The target was dynein light chain from Selaginella moellendorffii.

Target sequence: MKLKSVDMPPAIQQHAVECAFQLLKNMDCKLNCKLIAWQLKKEFDKIHGPAWHCIVGTSFGSYVTHSVGGFIYFAVGKVSILLFRTAIEVVDKK

Starting minibinder: QEIVDADIEASDPGSAYGVIGLPESEEYVTFLFYDPETGRIRGMRVPRSEADRLAEDDDAFDAAVEEALAQ

Computed backbone of the complex, before any changes:
Amino acid sequence: MKLKSVDMPPAIQQHAVECAFQLLKNMDCKLNCKLIAWQLKKEFDKIHGPAWHCIVGTSFGSYVTHSVGGFIYFAVGKVSILLFRTAIEVVDKK
Amino acid sequence: QEIVDADIEASDPGSAYGVIGLPESEEYVTFLFYDPETGRIRGMRVPRSEADRLAEDDDAFDAAVEEALAQ
């Protein structure tokens, strides 16, 4: 596992890495990057609150705006994972 | 309105996938895929009720992408 860039509390980092590792182990020789992205997004929205977004692939570049403490970019084997949080836009009517 | 500021670049088909969207939207999520005609990552908005199927089934996903590319 290679941590490429991070702005995230250590306990939440560990959750992201462990989830990705388990998902990849369960896929064995049939890699499904879109499923990893969907499962990570769902897990993080549920456990850590909205709104998380996830990109998974073997070769991609990215440039994202994220909430403070809501960014991790790491690799497990040949698979790179970008998981980041943004604010929910709230319409404030008084 | 949902605002996600993300620029994703991929050089090959299948080299990047993504899922973005608000979790409280019961209607839609956006799957990201590589468009070989433009060389860019594009999004297709799918019903949330379809997301599990599209994520799990490569044939279903590819069919959805073909429909999105035909627009």
């Amino acid at each position: 596992m290679k941590l490429k860039s991070v702005d995230m509390p250590p306990a939440i980092q560990q959750h992201a890495v462990e989830c990705a590792f388990q998902l990849l182990k369960n896929m064995d020789c049939k890699l499904n990057c879109k499923l990893i992205a969907w499962q990570l997004k769902k897990e993080f929205d549920k456990i850590h609150g909205p709104a998380w977004h996830c990109i998974v692939g073997t070769s991609f570049g990215s440039y994202v705006t994220h909430s403070v403490g809501g960014f991790i970019y790491f690799a497990v084997g040949k698979v790179s994972i970008l998981l980041f949080r943004t604010a929910i836009e709230v319409v404030d009517k008084k | 309105q949902e605002i996600v500021d993300a620029d994703i670049e991929a050089s090959d088909p299948g080299s990047a996938y993504g899922v973005i969207g608000l979790p409280e939207s019961e209607e839609y999520v956006t799957f990201l895929f590589y468009d070989p005609e433009t060389g860019r990552i594009r999004g297709m908005r799918v019903p949330r009720s379809e997301a599990d199927r599209l994520a799990e089934d490569d044939d279903a996903f590819d069919a959805a992408v073909e429909e999105a590319l035909a627009q």

All structures and binding effects described here were computed, not measured.

The first candidate changed the binder's E2, which had no steady contact, and A16, a strand residue resting on target F60. E2R with A16V was predicted to improve binding and became the template. R2 also lacked a steady contact, while V16 stayed on F60. Valine suits strands and offers more nonpolar surface, which may have helped.

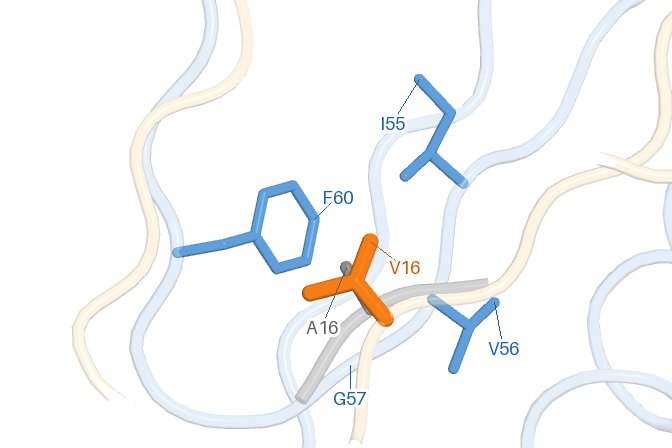
A16V near target I55, V56, G57 and F60, with the old side chain gray, the new one orange and target residues blue. In every panel, a dashed line is a polar contact in that particular model; the discussion ignores those that don't recur across predictions.

Next came E9W, I20M, G21D and V29I. Binder E9 had paired its backbone with target G61, I20 and G21 had contacted H53, and V29 had touched W38. The set was predicted to stabilize the complex and was carried forward. W9 added packing on target G61 and S62, M20 stayed on H53, and I29 reached K41. D21 formed a salt bridge with K41, though close to the like-charged D45. The added packing and charge pairing probably shared the credit.

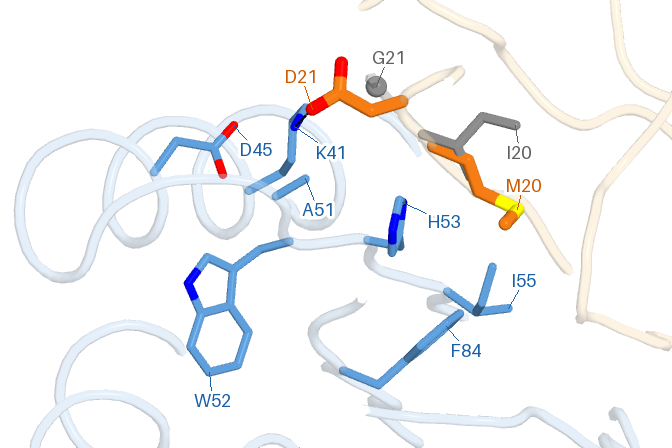
G21D and I20M near target K41, D45, H53 and I55.

D7E, A10N, P23G and F61E altered binder residues that respectively contacted the target's Y63 backbone, F60, I88 and V90, and K34. Predicted binding was greatly impaired. E7 kept its backbone bond and E61 gained a salt bridge to K34, but N10 and G23 barely reached the target. Lost nonpolar packing may have outweighed the new charge pair.

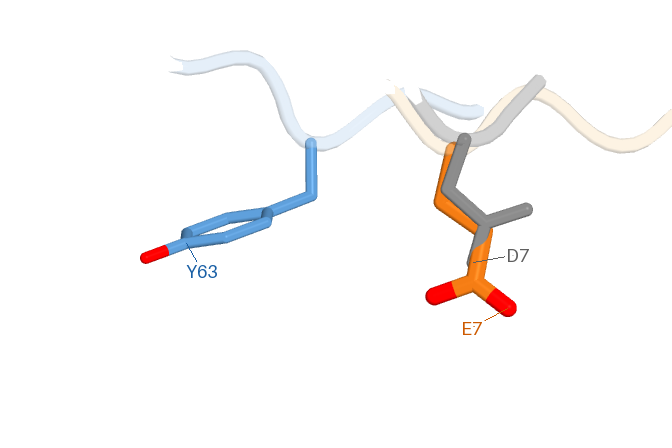
D7E beside target Y63.

S11G and D12E changed two binder loop residues without steady contacts. The pair was predicted to improve binding, giving a new template. G11 made a backbone hydrogen bond with target S59, which E12 grazed; glycine's flexibility plausibly eased this pairing. Farther away, binder Q1 bonded to the target's E89 backbone, and R2 settled on target A51 and I88.

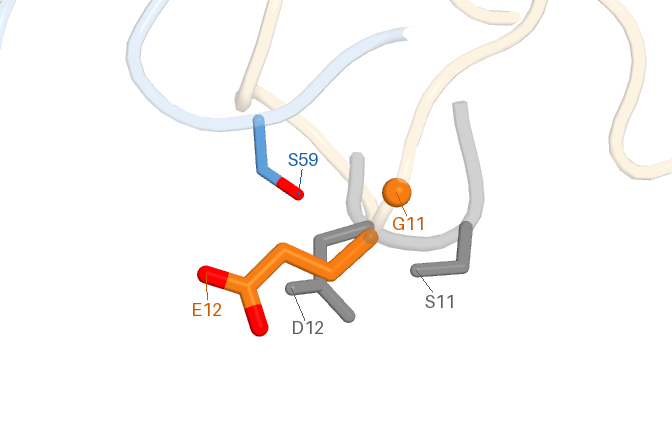
S11G and D12E beside target S59.

Another candidate combined R2L, E12M, D21N and A55M. Besides those R2 and E12 contacts, this involved D21's bridge to target K41 and binder A55, which packed on L35 and W38 and bonded through its backbone to N32 and K34. The model predicted a sharply destabilized complex. M12 packed on S59, but L2 lost contact, N21 offered K41 only a hydrogen bond, and M55 lost both backbone bonds. Weaker polar anchoring was a likely contributor.

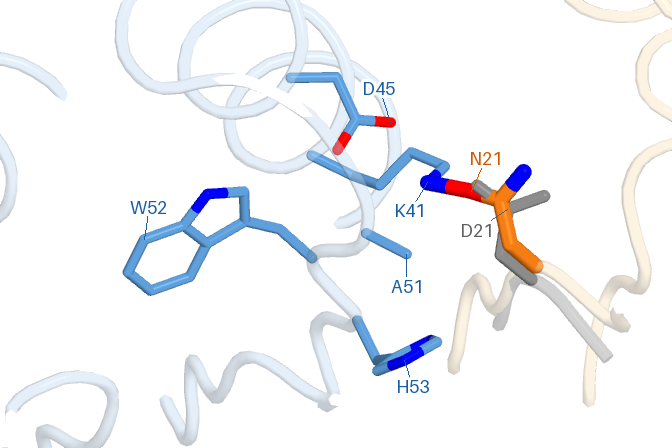
D21N near target K41, D45 and H53.

V16L and D57G replaced a valine lying on target G57 and F60 and an aspartate skimming K34. They were predicted to impair binding. L16 touched I55 and F60 instead, and binder G57 remained peripheral. Leucine may have fitted the strand less well, or glycine may have loosened the loop.

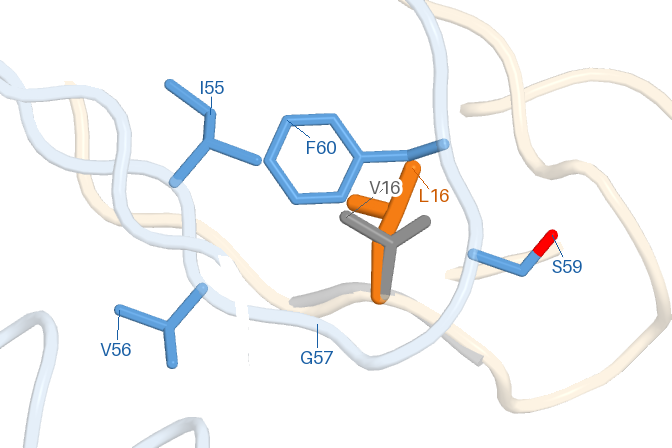
V16L near target I55, G57 and F60.

Binder A6 packed on target V64, and D58 bridged K30 and K34. Changing them through A6D and D58Y was predicted to destabilize the complex. D6 had no steady contact, while Y58 touched target L31 and K34 but gave up both salt bridges. Each change arguably mismatched its surroundings, putting charge by a nonpolar residue and removing it beside lysines.

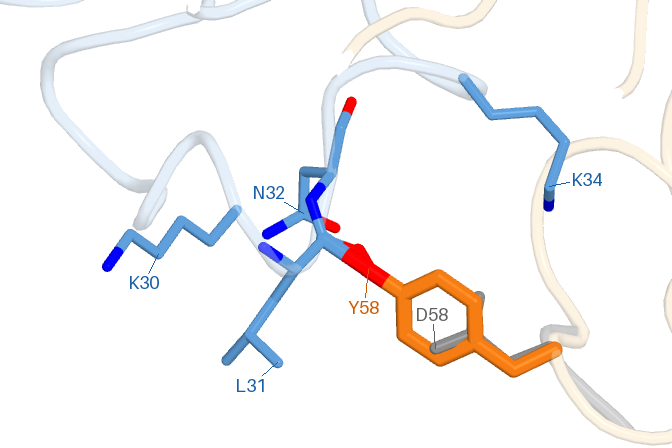
D58Y near target K30, L31 and K34.

M20E, L32I, A51I and F61L came together. In the template, M20 lay on target H53 and I55, L32 grazed I55, binder A51 touched W38, and F61 touched K34. The predicted loss of binding was large. No reliable binding arrangement emerged, so contacts could not explain it, though burying a glutamate beside I55 would be expected to be costly.

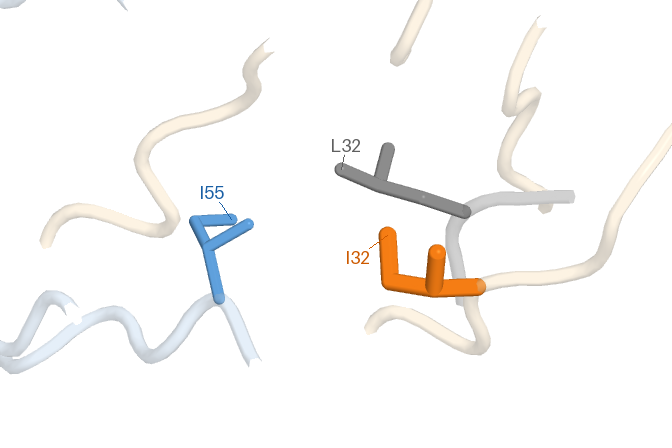
L32I beside target I55, with the variant laid onto the template's pose.

The following candidate carried D5E, I8R, V19A and L54T. Binder D5 had paired with target T65, I8 had packed on I55 and S62, V19 had lain against A37, W38 and K41, and L54 had brushed K34. The complex was predicted to be much less stable. The binder shifted, E5 lost T65, and R8 found no steady partner, although A19 kept its neighbors. Trading two branched nonpolar side chains for a charged one and a small one probably unsettled the strands.

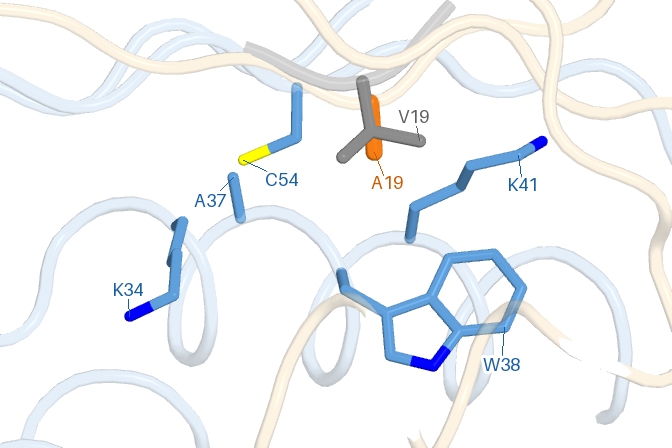
V19A near target A37, W38, K41 and C54.

R2G removed the side chain on target A51 and I88, while A10V enlarged one that barely met S59 and F60. Together they were predicted to impair binding. G2 made no steady contact, V10 only grazed S59, and binder S15 lost its backbone pairing with S59. Valine may have disturbed the neighboring loop.

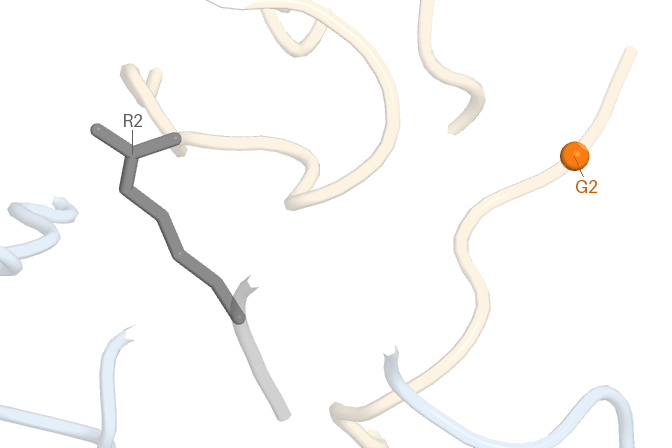
R2G, with the old binder laid onto the new pose and no target residue close enough to draw.

A6Y, W9S, A51I and F61Q changed the binder residues on target V64, G61 and S62, W38, and K34, respectively. A severe destabilization was predicted. The model could not place the binder confidently, leaving the cause open. Both candidates with this problem carried A51I and replaced F61, which cast suspicion on those positions.

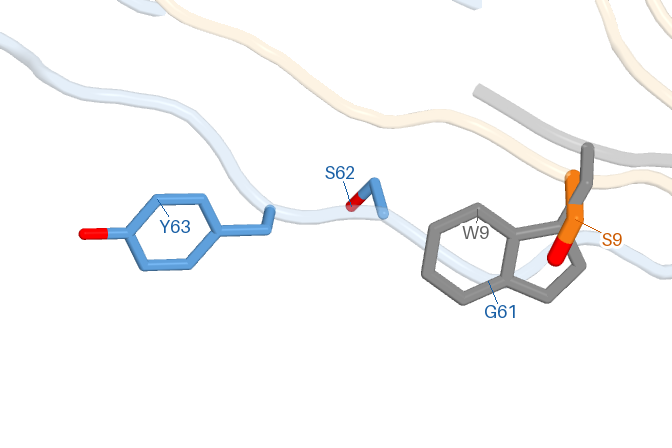
W9S near target G61, S62 and Y63.

A6L, D7Y, G11A and A51E involved the binder's contacts with target V64, the Y63 and S59 backbones, and W38. Binding was predicted to be impaired. Yet L6 reached target F84, Y7 packed on Y63, A11 kept its backbone bond, and E51 bonded to W38 and bridged K42. These local gains did not explain the result; strain or the cost of stripping water from glutamate may have offset them.

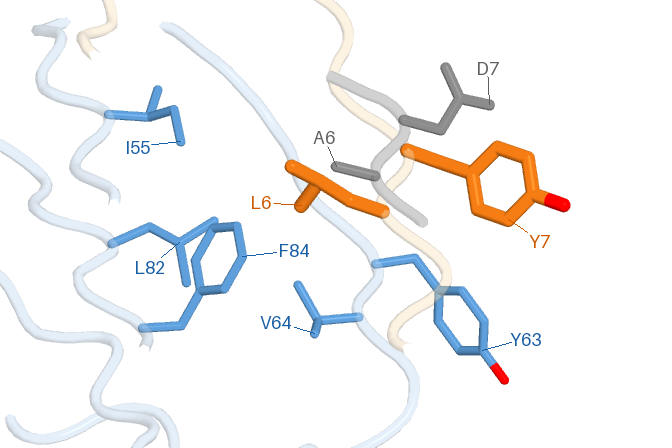
A6L and D7Y near target Y63, V64 and F84.

A51W and D57E replaced the binder's helix alanine on target W38 and its loop aspartate near K34. This pair was predicted to destabilize the complex greatly. W51 still touched W38, E57 had no steady contact, and binder D5 lost its packing on T65. As with the other larger residues tried at position 51, crowding against W38 was a plausible cause.

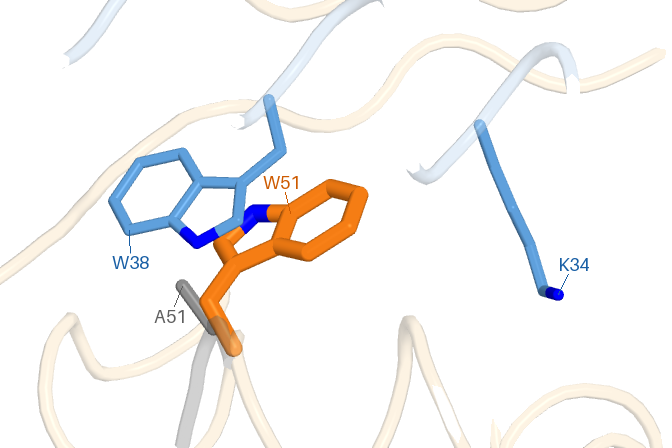
A51W near target K34 and W38.

R2E and D58P altered the arginine on target A51 and I88 and the aspartate bridging K30 and K34. The computation indicated impaired binding. E2 made no steady contact, P58 lost both bridges, and binder A55 lost its bond to K34. Removing the acid beside these lysines again looked costly.

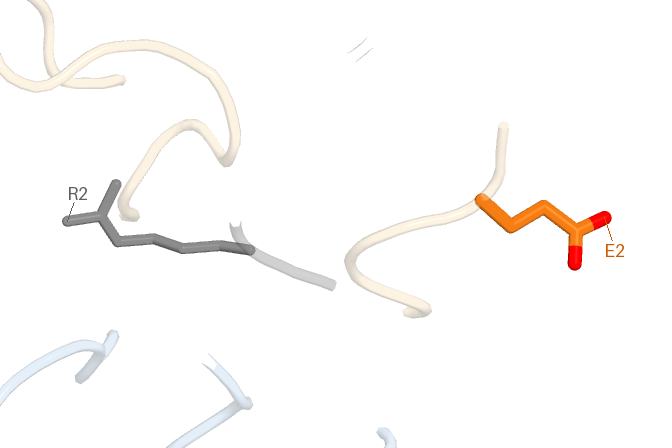
R2E, with the old binder laid onto the new pose and no target residue near enough to draw.

W9A and Y17A trimmed two binder aromatics, one on target G61 and S62, the other on C33 and K34. They were predicted to destabilize the complex. Both alanines kept their backbone pairing, and A17 still touched C33 and K34, but A9 lost the packing. Less buried surface was the likely reason.

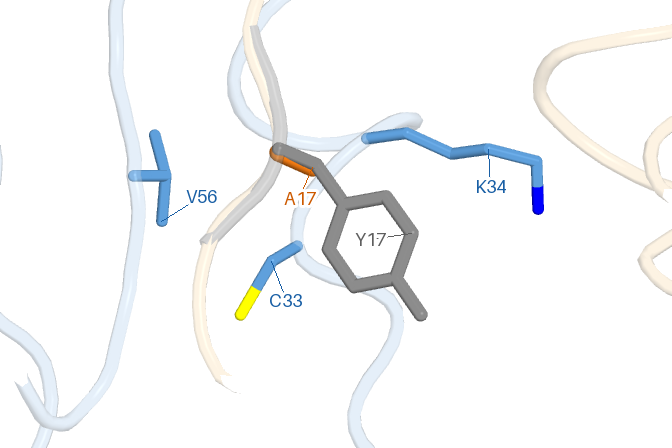
Y17A near target C33, K34 and V56.

Y17E and D58E changed that same tyrosine and the aspartate between target K30 and K34. Predicted binding was essentially unchanged, and the template stayed. E17 kept its packing and bridged K34, while E58 bridged only K30, so one acid apparently took over for the other. The binder's Q1 and R2 contacts vanished here too, suggesting that their loss in other candidates explained little by itself.

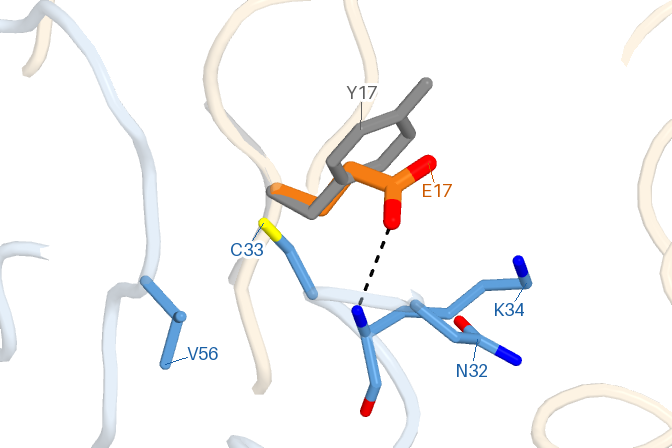
Y17E near target N32, C33, K34 and V56.

R2E and W9E restored two starting residues, replacing side chains on target A51 and I88 and on G61 and S62. The pair was predicted to impair binding. E2 had no steady partner and E9 kept only its backbone bond, consistent with a useful role for the tryptophan's packing.

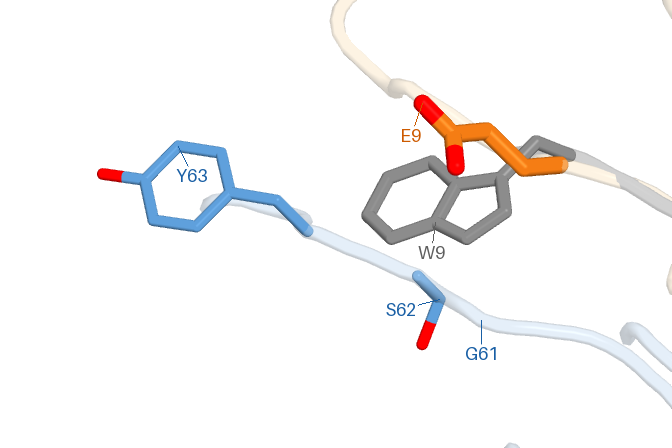
W9E near target G61, S62 and Y63.

R2E and W9E were then joined by M20L and D21L, where M20 had touched target H53 and I55 and D21 had bridged K41. This combination was predicted to impair binding severely. L20 exchanged I55 for F84, and L21 touched K41 without a salt bridge. The drop exceeded that of R2E and W9E alone, implicating the two leucines jointly, perhaps through the lost charge pair.

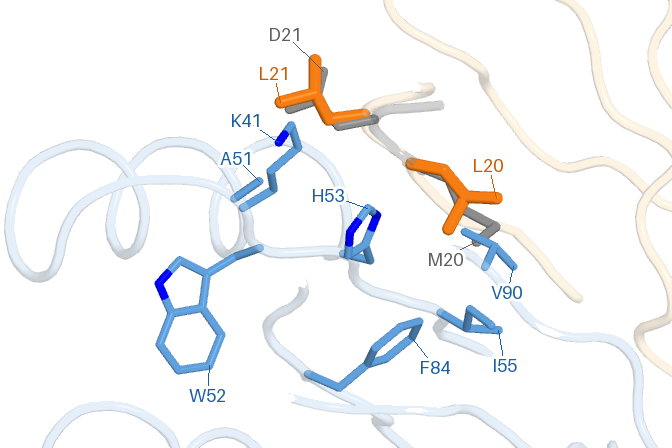
D21L and M20L near target K41, H53, I55 and F84.

The best design carried E2R, E9W, S11G, D12E, A16V, I20M, G21D and V29I. It was predicted to bind far better than the starting design, with a confidently modelled interface.

Final sequence: QRIVDADIWAGEPGSVYGVMDLPESEEYITFLFYDPETGRIRGMRVPRSEADRLAEDDDAFDAAVEEALAQ

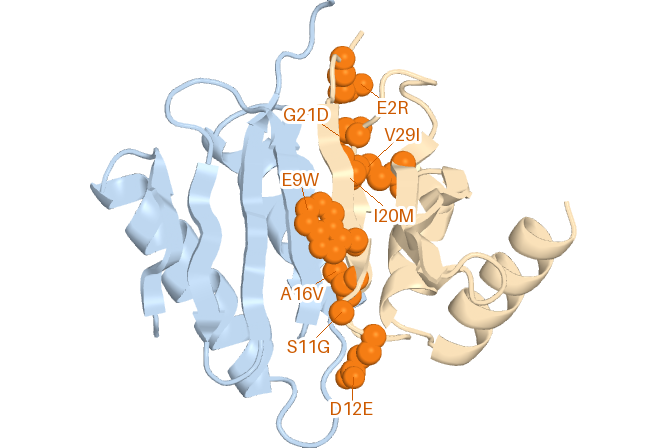
The final complex, with the target pale blue, the binder pale orange and side chains that differ from the start as orange spheres.

The predictions favored two binder strands paired with the target backbone: positions 5, 7 and 9 with T65, Y63 and G61, and positions 17 and 19 with V56 and C54. They favored nonpolar side chains along these strands, with binder A6 on target V64, I8 and M20 on I55, W9 over G61 and S62, V16 on F60, and V19 against W38. Glycine at binder position 11 suited the loop by target S59.

Around the target's helix, the predictions favored acids facing lysines, with binder D21 at K41, D52 at K42, and D58 at K30 and K34, although glutamate at 17 could apparently cover K34. They also favored alanines at binder positions 51 and 55 beside target W38, and phenylalanine at 61. Candidates fared worse when they enlarged those alanines, replaced F61 or R2, removed the acid at 21 or 58, or put charge at 6, 8 or 20. Because changes always came in groups, these preferences for individual positions remained inferences.